# Point mutations in a nanobody directed at a NifU C-terminal domain

The starting design was a 119-residue nanobody (VHH) modelled against a helical face of the NIF system FeS cluster assembly NifU C-terminal domain-containing protein from the Terrabacteria group. All structures and effects described here came from computation, not from experiment.

Target sequence: MKDKEIEKKINEVLDKIRPYLENDGGSVKFNRYENGVVYVTLVGACAGCPLASSTLEDGIETALVNEIPEVIKVINEN

Starting nanobody: QVKLQESGGGLVQPGESLTLSCAVSVRFMISLTMGWYRQAPGKQREMVASITLLERTEYLDSVKGRFTVSRDNTKNTVKLQMNSLKPEDTAIYYCNALSRRRGRETHYWGQGTQVTVSS

The two are predicted to dock like this:
Amino acid sequence: MKDKEIEKKINEVLDKIRPYLENDGGSVKFNRYENGVVYVTLVGACAGCPLASSTLEDGIETALVNEIPEVIKVINEN
Amino acid sequence: QVKLQESGGGLVQPGESLTLSCAVSVRFMISLTMGWYRQAPGKQREMVASITLLERTEYLDSVKGRFTVSRDNTKNTVKLQMNSLKPEDTAIYYCNALSRRRGRETHYWGQGTQVTVSS
Repeated sequence: MKDKEIEKKINEVLDKIRPYLENDGGSVKFNRYENGVVYVTLVGACAGCPLASSTLEDGIETALVNEIPEVIKVINEN
Repeated sequence: QVKLQESGGGLVQPGESLTLSCAVSVRFMISLTMGWYRQAPGKQREMVASITLLERTEYLDSVKGRFTVSRDNTKNTVKLQMNSLKPEDTAIYYCNALSRRRGRETHYWGQGTQVTVSS
């Protein structure tokens, strides 16, 4: 394993950062992992706001890529 | 952009302690690997301590047991507790933030704070 083990690591990282997203009025939902790409949904105040790309890139993607070598990038799904 | 500002350096006697602090100006410090590097005159900059998002730490062998790195993600600060200081620890100490994404590594640096341990 594989994708299940990687998904477990992804959720551990997301759980660690979620309180800091919630301080900004937002959050993140994990959708799936495929071929190095993590698919998420931004939730709350930052979904569709001007800071959404910073939240995705500087908050979520940086955290996942720093901690999980298999992760290449993160994509926000509406 | 990431801005780092060190403080707490100074002149001390061998065996004394210092605490270095780094104020970090960035929206998501939690997502960065934080650390401390040092550079003595005529030597290359070397990693002293690092601490990850999950609070895993690494230390330069010569400082293990004497130095402790910590982070406070709500106050956006990183600290280096330096105990049992030796003249060999004399250097400029730099706070560092590491961001990895999309196939690249980016290091952000402070301006440094001098630590001098008299001989």

Numbering is sequential along each chain and follows no antibody scheme. In CDR1, Arg27, Phe28, Ile30 and Ser31 lay across the target's helices. CDR2 met target Glu67 and its neighbours, while CDR3 reached target Asn66 and the acidic patch of Glu57, Asp58 and Glu61. Each round introduced one mutation into the best design so far, called the template, and was compared with it.

## Round 1: S31R

S31R in CDR1 greatly reduced predicted binding. Ser31 had packed against target Gly59, Thr62 and Ala63 and hydrogen-bonded to the Gly59 backbone. The variant could not be placed reliably, probably because arginine was too large for so close an approach to the helix.

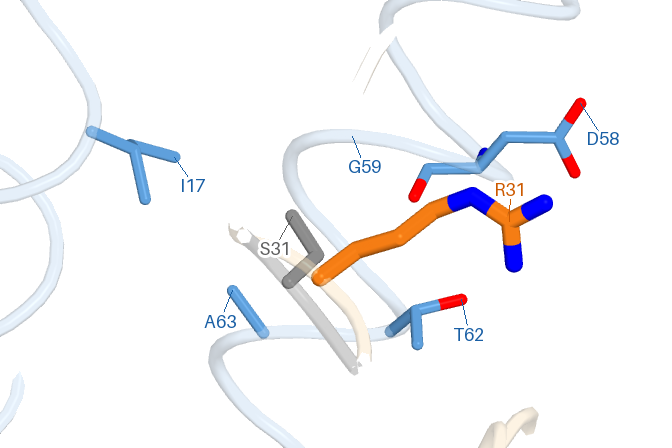
S31R overlaid on the template's pose near target Gly59, Thr62 and Ala63, with the old side chain gray, the new one orange and target residues blue. Each close-up shows one of several predicted models, with close polar atoms joined by dashes; some don't hold up in repeat predictions, and the text doesn't count them.

## Round 2: L54K

With L54K in CDR2, predicted binding was sharply reduced. Leu54 had rested against target Glu67, and the lysine variant had no dependable binding mode. Although lysine could in principle pair with that glutamate, nearby target Lys16 may have repelled it.

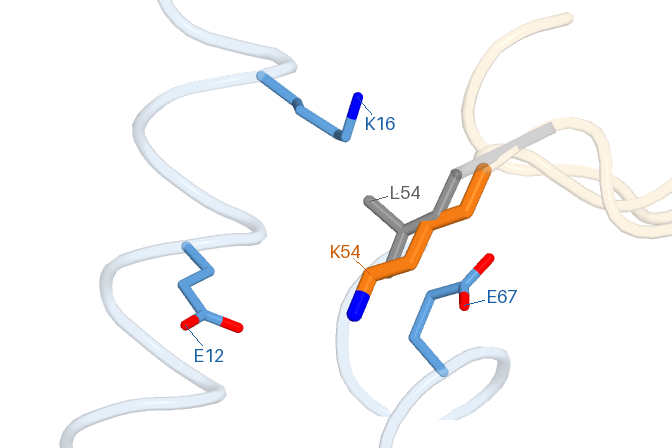
L54K with target Glu12, Lys16 and Glu67.

## Round 3: R27V

R27V in CDR1 also left predicted binding much reduced. Arg27 had formed a salt bridge with target Asp24, packed against Leu51 and hydrogen-bonded to Ser54 and Thr55. Valine, short and nonpolar, made no consistent contact, and binder Phe28, Ile30 and Ser31 lost interactions too. The arginine appeared to anchor the loop.

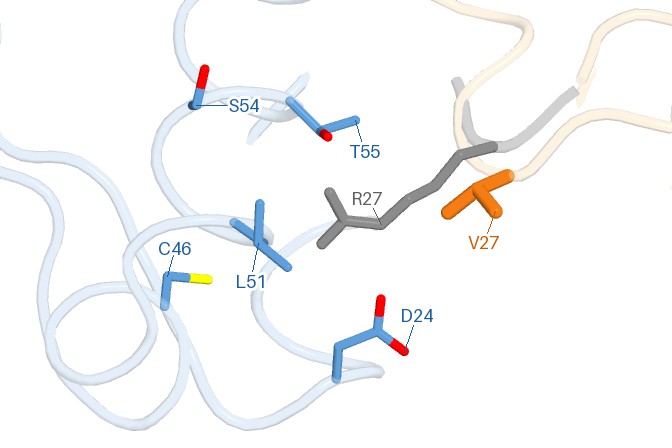
R27V with target Asp24, Leu51, Ser54 and Thr55.

## Round 4: T52S

T52S in CDR2 improved predicted binding and became the template. Both threonine and serine only grazed target Glu67, while binder Leu54 lost its packing against that residue and Arg56 its salt bridge. The contacts did not explain the gain.

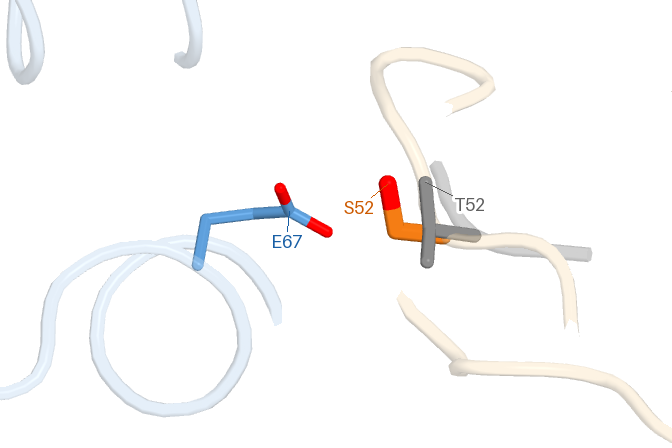
T52S with target Glu67.

## Round 5: L54I

Predicted binding was strongly reduced by L54I. Leu54 had only brushed target Glu12, Lys16 and Glu67, whereas isoleucine packed against the latter two. However, binder Arg27 lost its contacts with target Leu51, Ser54 and Thr55. Branching nearer the backbone may have shifted the nanobody, trading a local gain for a distant loss.

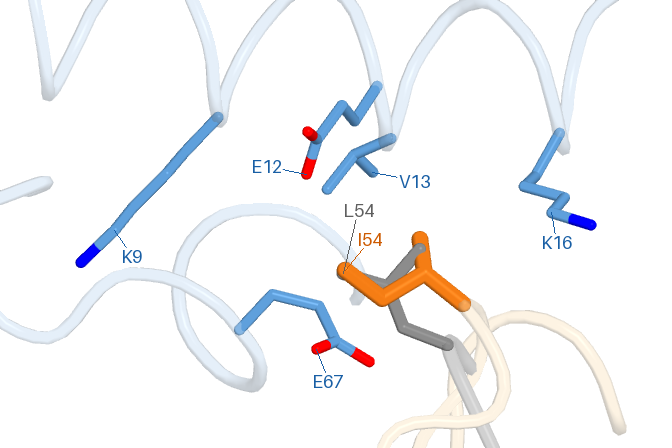
L54I with target Glu12, Lys16 and Glu67.

## Round 6: R100M

R100M in CDR3 caused a large reduction in predicted binding. Arg100 had packed against target Asn66 and hydrogen-bonded to it through the backbone. Methionine offered the same backbone, yet no reliable complex emerged, suggesting that the arginine side chain mattered, perhaps through its charge near an acidic surface.

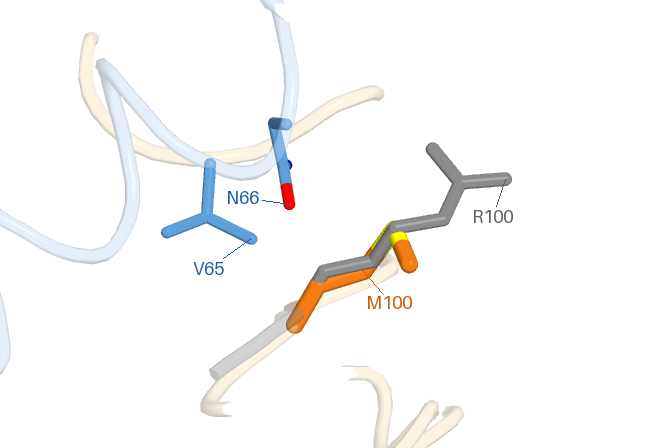
R100M overlaid on the template's pose, with target Val65 and Asn66.

## Round 7: R27Q

R27Q reduced predicted binding severely and left the nanobody's placement uncertain. Glutamine can donate hydrogen bonds, but it is shorter than arginine and cannot form the salt bridge to target Asp24. Together with the valine result, this suggested that the site needed reach and positive charge.

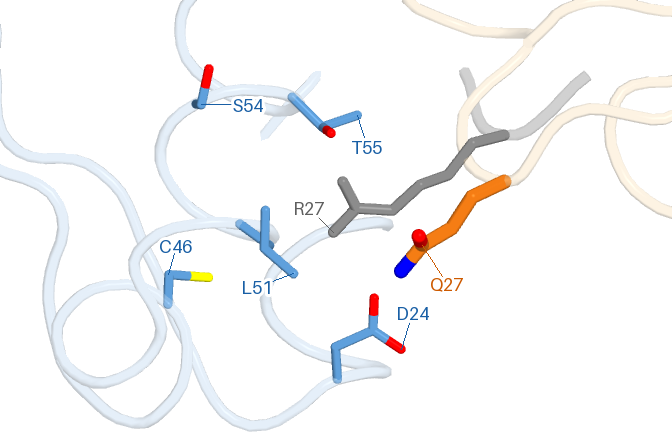
R27Q with target Asp24, Leu51, Ser54 and Thr55.

## Round 8: S31F

Predicted binding was reduced with S31F. The ring packed against target Ile17, Leu56, Gly59 and Ile60, but the serine's hydrogen bonds disappeared, as did the contacts of binder Arg27 with target Leu51, Ser54 and Thr55. Accommodating the ring apparently displaced CDR1.

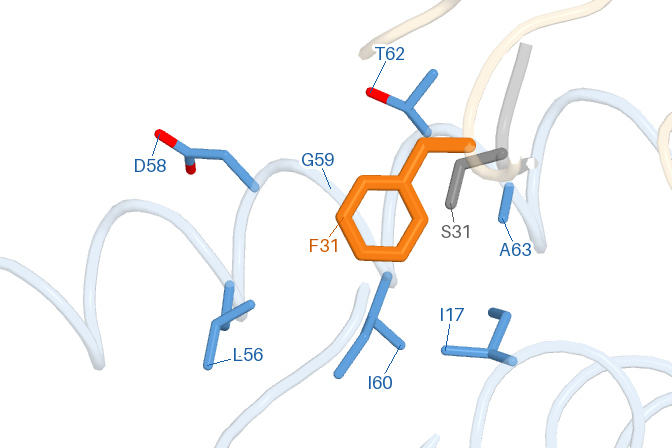
S31F with target Ile17, Leu56, Gly59 and Ile60.

## Round 9: L53T

L53T in CDR2 improved predicted binding and joined T52S in the template. Leu53 had packed against target Val13, Lys16, Ile17, Ala63 and Glu67. Threonine kept only the packing and backbone hydrogen bond with Glu67, but its neighbours engaged: binder Ser52 and the Leu54 backbone hydrogen-bonded to target Glu67, and Leu54 packed against target Val13. The smaller residue probably let the loop settle better.

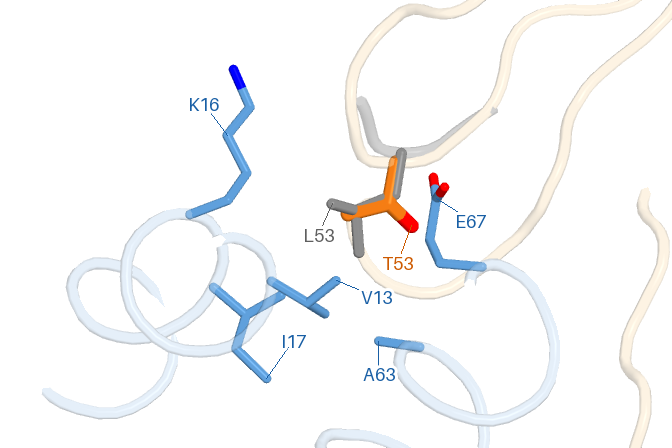
L53T with target Val13, Lys16, Ile17, Ala63 and Glu67.

## Round 10: T53W

T53W greatly reduced predicted binding. Thr53 had sat against target Glu67, whereas tryptophan gave no trustworthy arrangement of the complex. A site that tolerated leucine and favored threonine likely had no room for an indole ring.

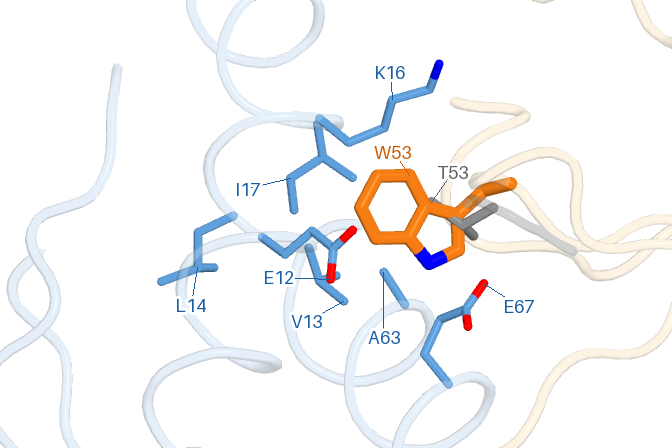
T53W overlaid on the template's pose, with target Val13, Lys16, Ile17, Ala63 and Glu67.

## Round 11: L32F

Following L32F in CDR1, predicted binding was much reduced. Neither side chain did more than skim target Thr62 and Asn66. New contacts appeared elsewhere, including a hydrogen bond from binder Ser99 to target Thr62, but binder Arg27 again parted from target Leu51, Ser54 and Thr55. The effect was probably indirect, through the shape of the loop.

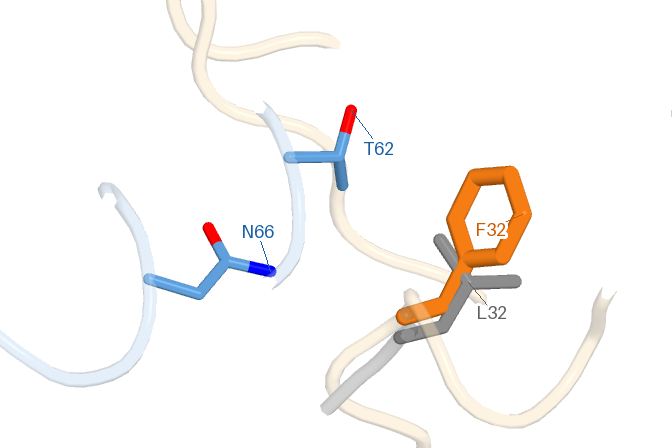
L32F with target Thr62 and Asn66.

## Round 12: S31N

S31N reduced predicted binding. Asparagine still packed against target Gly59 and made a backbone hydrogen bond with Ala63, but the serine's hydrogen bonds were gone. CDR3 gained hydrogen bonds to target Thr62, while binder Arg27 lost its packing and hydrogen bonds. Even a modest, polar enlargement seemed to disturb the fit.

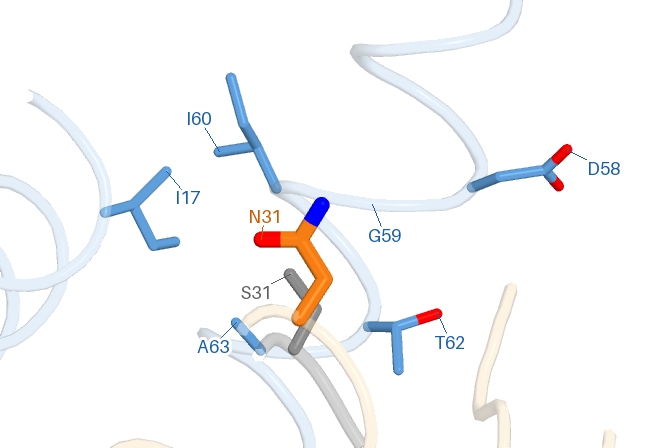
S31N with target Gly59, Thr62 and Ala63.

## Round 13: S31I

A steep reduction in predicted binding accompanied S31I. Isoleucine packed against target Ile17 and Gly59 but gave up Thr62 and Ala63, and binder Arg27 lost the same contacts as in the previous round. Its branched side chain presumably crowded the helix, although the contacts did not show why it fared worse than phenylalanine.

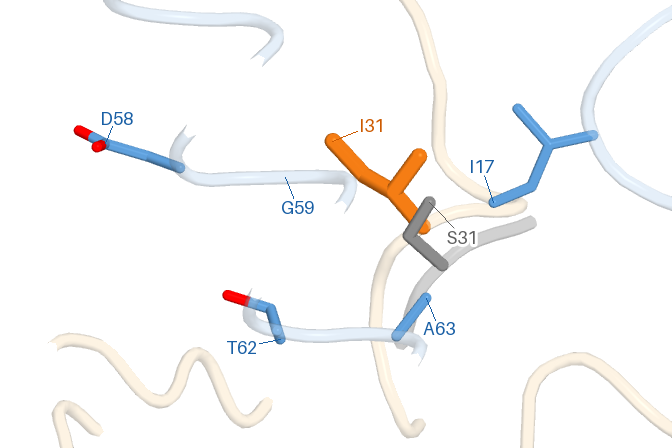
S31I with target Ile17, Gly59, Thr62 and Ala63.

## Round 14: S99R

S99R in CDR3 left predicted binding essentially unchanged and was not retained. Ser99 had lain at the margin of target Thr62 and Asn66, while arginine packed against Thr62 and formed a salt bridge with Asp58. The new pairing may have added little because binder Arg101 already engaged that aspartate.

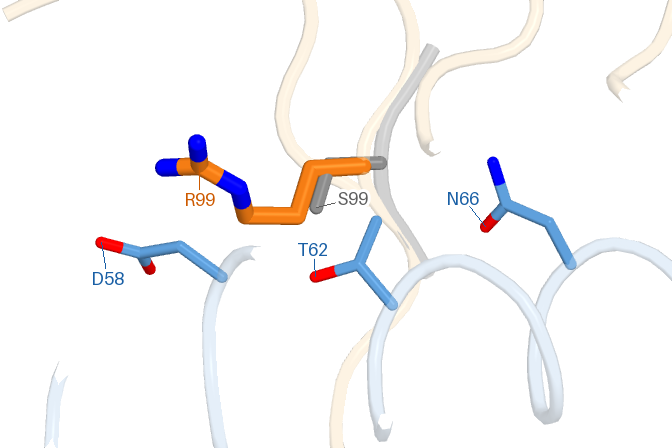
S99R with target Asp58, Thr62 and Asn66.

## Round 15: R101K

Predicted binding was about the same with R101K in CDR3, so the template kept arginine. Lysine preserved the packing against target Glu57 and Glu61 and the salt bridge with Asp58, though not the one with Glu57. Either long, positive side chain appeared to suit this acidic patch.

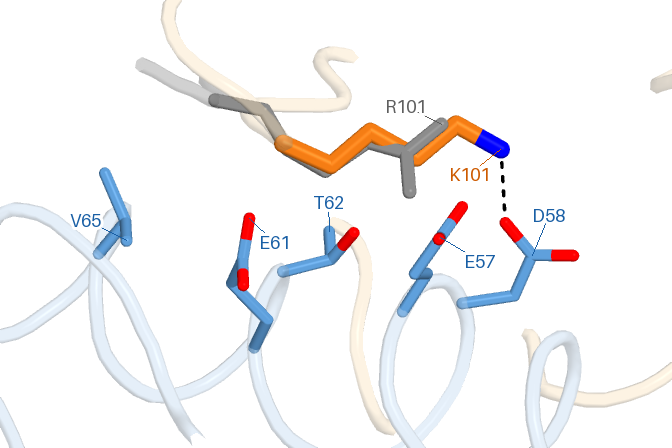
R101K with target Glu57, Asp58 and Glu61.

## Round 16: S99D

S99D improved predicted binding and was added to the template. Like serine, aspartate scarcely met target Thr62 and Asn66. Binder Arg101, however, gained hydrogen bonds to target Thr62 and the Glu57 backbone, along with packing against Thr62. Some contacts of binder Thr33, Thr53 and Leu54 with target Asn66 or Glu67 were lost. The aspartate may have helped organize the arginine-rich loop.

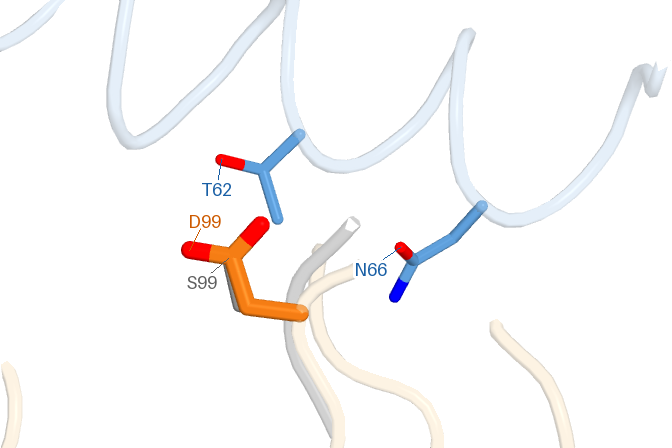
S99D with target Thr62 and Asn66.

## Round 17: S31A

With S31A, predicted binding was effectively unchanged, and serine was kept. Alanine retained the packing against target Gly59, Thr62 and Ala63 without the serine's hydrogen bonds. Small size therefore seemed to matter more here than the hydroxyl group.

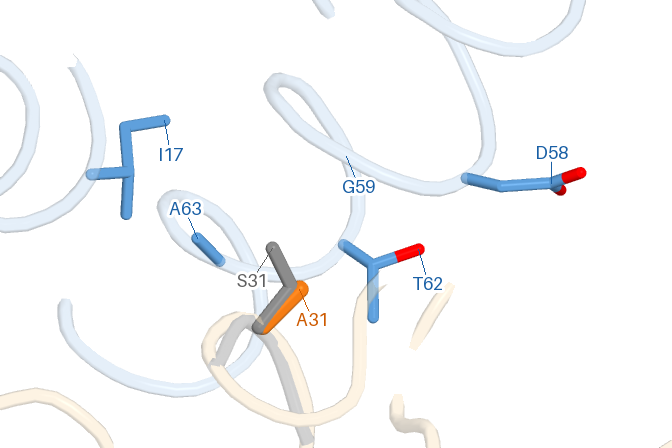
S31A with target Gly59, Thr62 and Ala63.

## Round 18: S31Y

S31Y strongly reduced predicted binding. Tyrosine reached target Ile17, Gly59 and Ile60 but lost the serine's packing against Thr62 and Ala63. Binder Arg27 no longer hydrogen-bonded to target Ser54 and Thr55, and binder Phe28 left target Leu21, again suggesting that bulk had displaced CDR1.

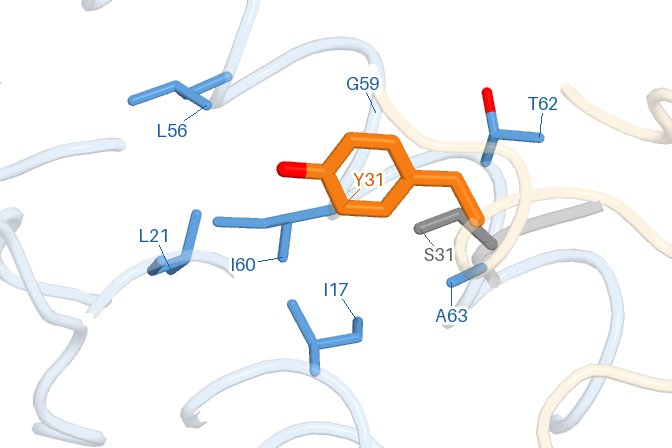
S31Y with target Ile17, Leu21, Gly59 and Ile60.

## The final design

The best design carried T52S/L53T/S99D. Its predicted binding was greatly improved over the start, and its interface was modelled with confidence.

Final nanobody: QVKLQESGGGLVQPGESLTLSCAVSVRFMISLTMGWYRQAPGKQREMVASISTLERTEYLDSVKGRFTVSRDNTKNTVKLQMNSLKPEDTAIYYCNALDRRRGRETHYWGQGTQVTVSS

The original CDR1 contacts were preserved. In CDR2, Leu54 packed against target Glu12, Val13, Lys16 and Glu67. Binder Glu55 formed a salt bridge with target Lys16, and binder Arg56 with target Glu67, although this arginine also lay near the like charge of target Lys9.

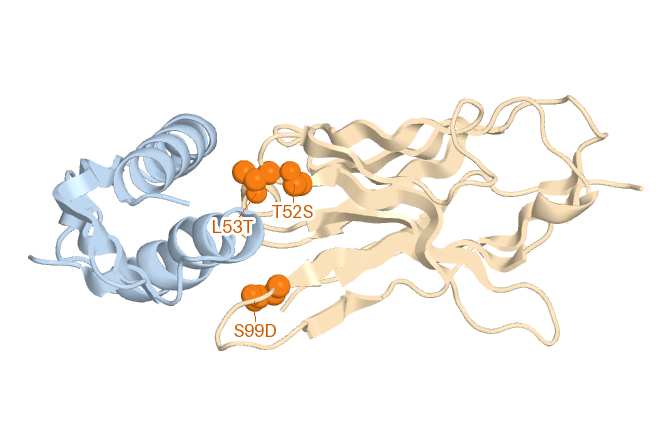
The final complex, with the target pale blue, the nanobody pale orange and the side chains changed from the start as orange spheres.

## What the predictions favored

In CDR1, the predictions favored arginine at position 27, spanning target Asp24, Leu51, Ser54 and Thr55, and serine or alanine at position 31, against target Gly59. Every larger residue tried at 31 reduced predicted binding, as did phenylalanine at 32. Binder Phe28 and Ile30 supplied hydrophobic packing around target Ile17, Tyr20 and Leu21, but were not varied.

In CDR2, small hydroxyl-bearing residues were preferred beside target Glu67, with serine at 52 and threonine at 53. Tryptophan at 53 was disfavored, as was replacing Leu54 with lysine or isoleucine. In CDR3, the predictions favored aspartate at 99, arginine at 100 beside target Asn66, and arginine or lysine at 101 facing the acidic patch.

The main thing to avoid was bulk that gained local packing at the expense of the Arg27 contacts. The favored mutations were all compact and polar, and appeared to help the neighbouring residues fit the target.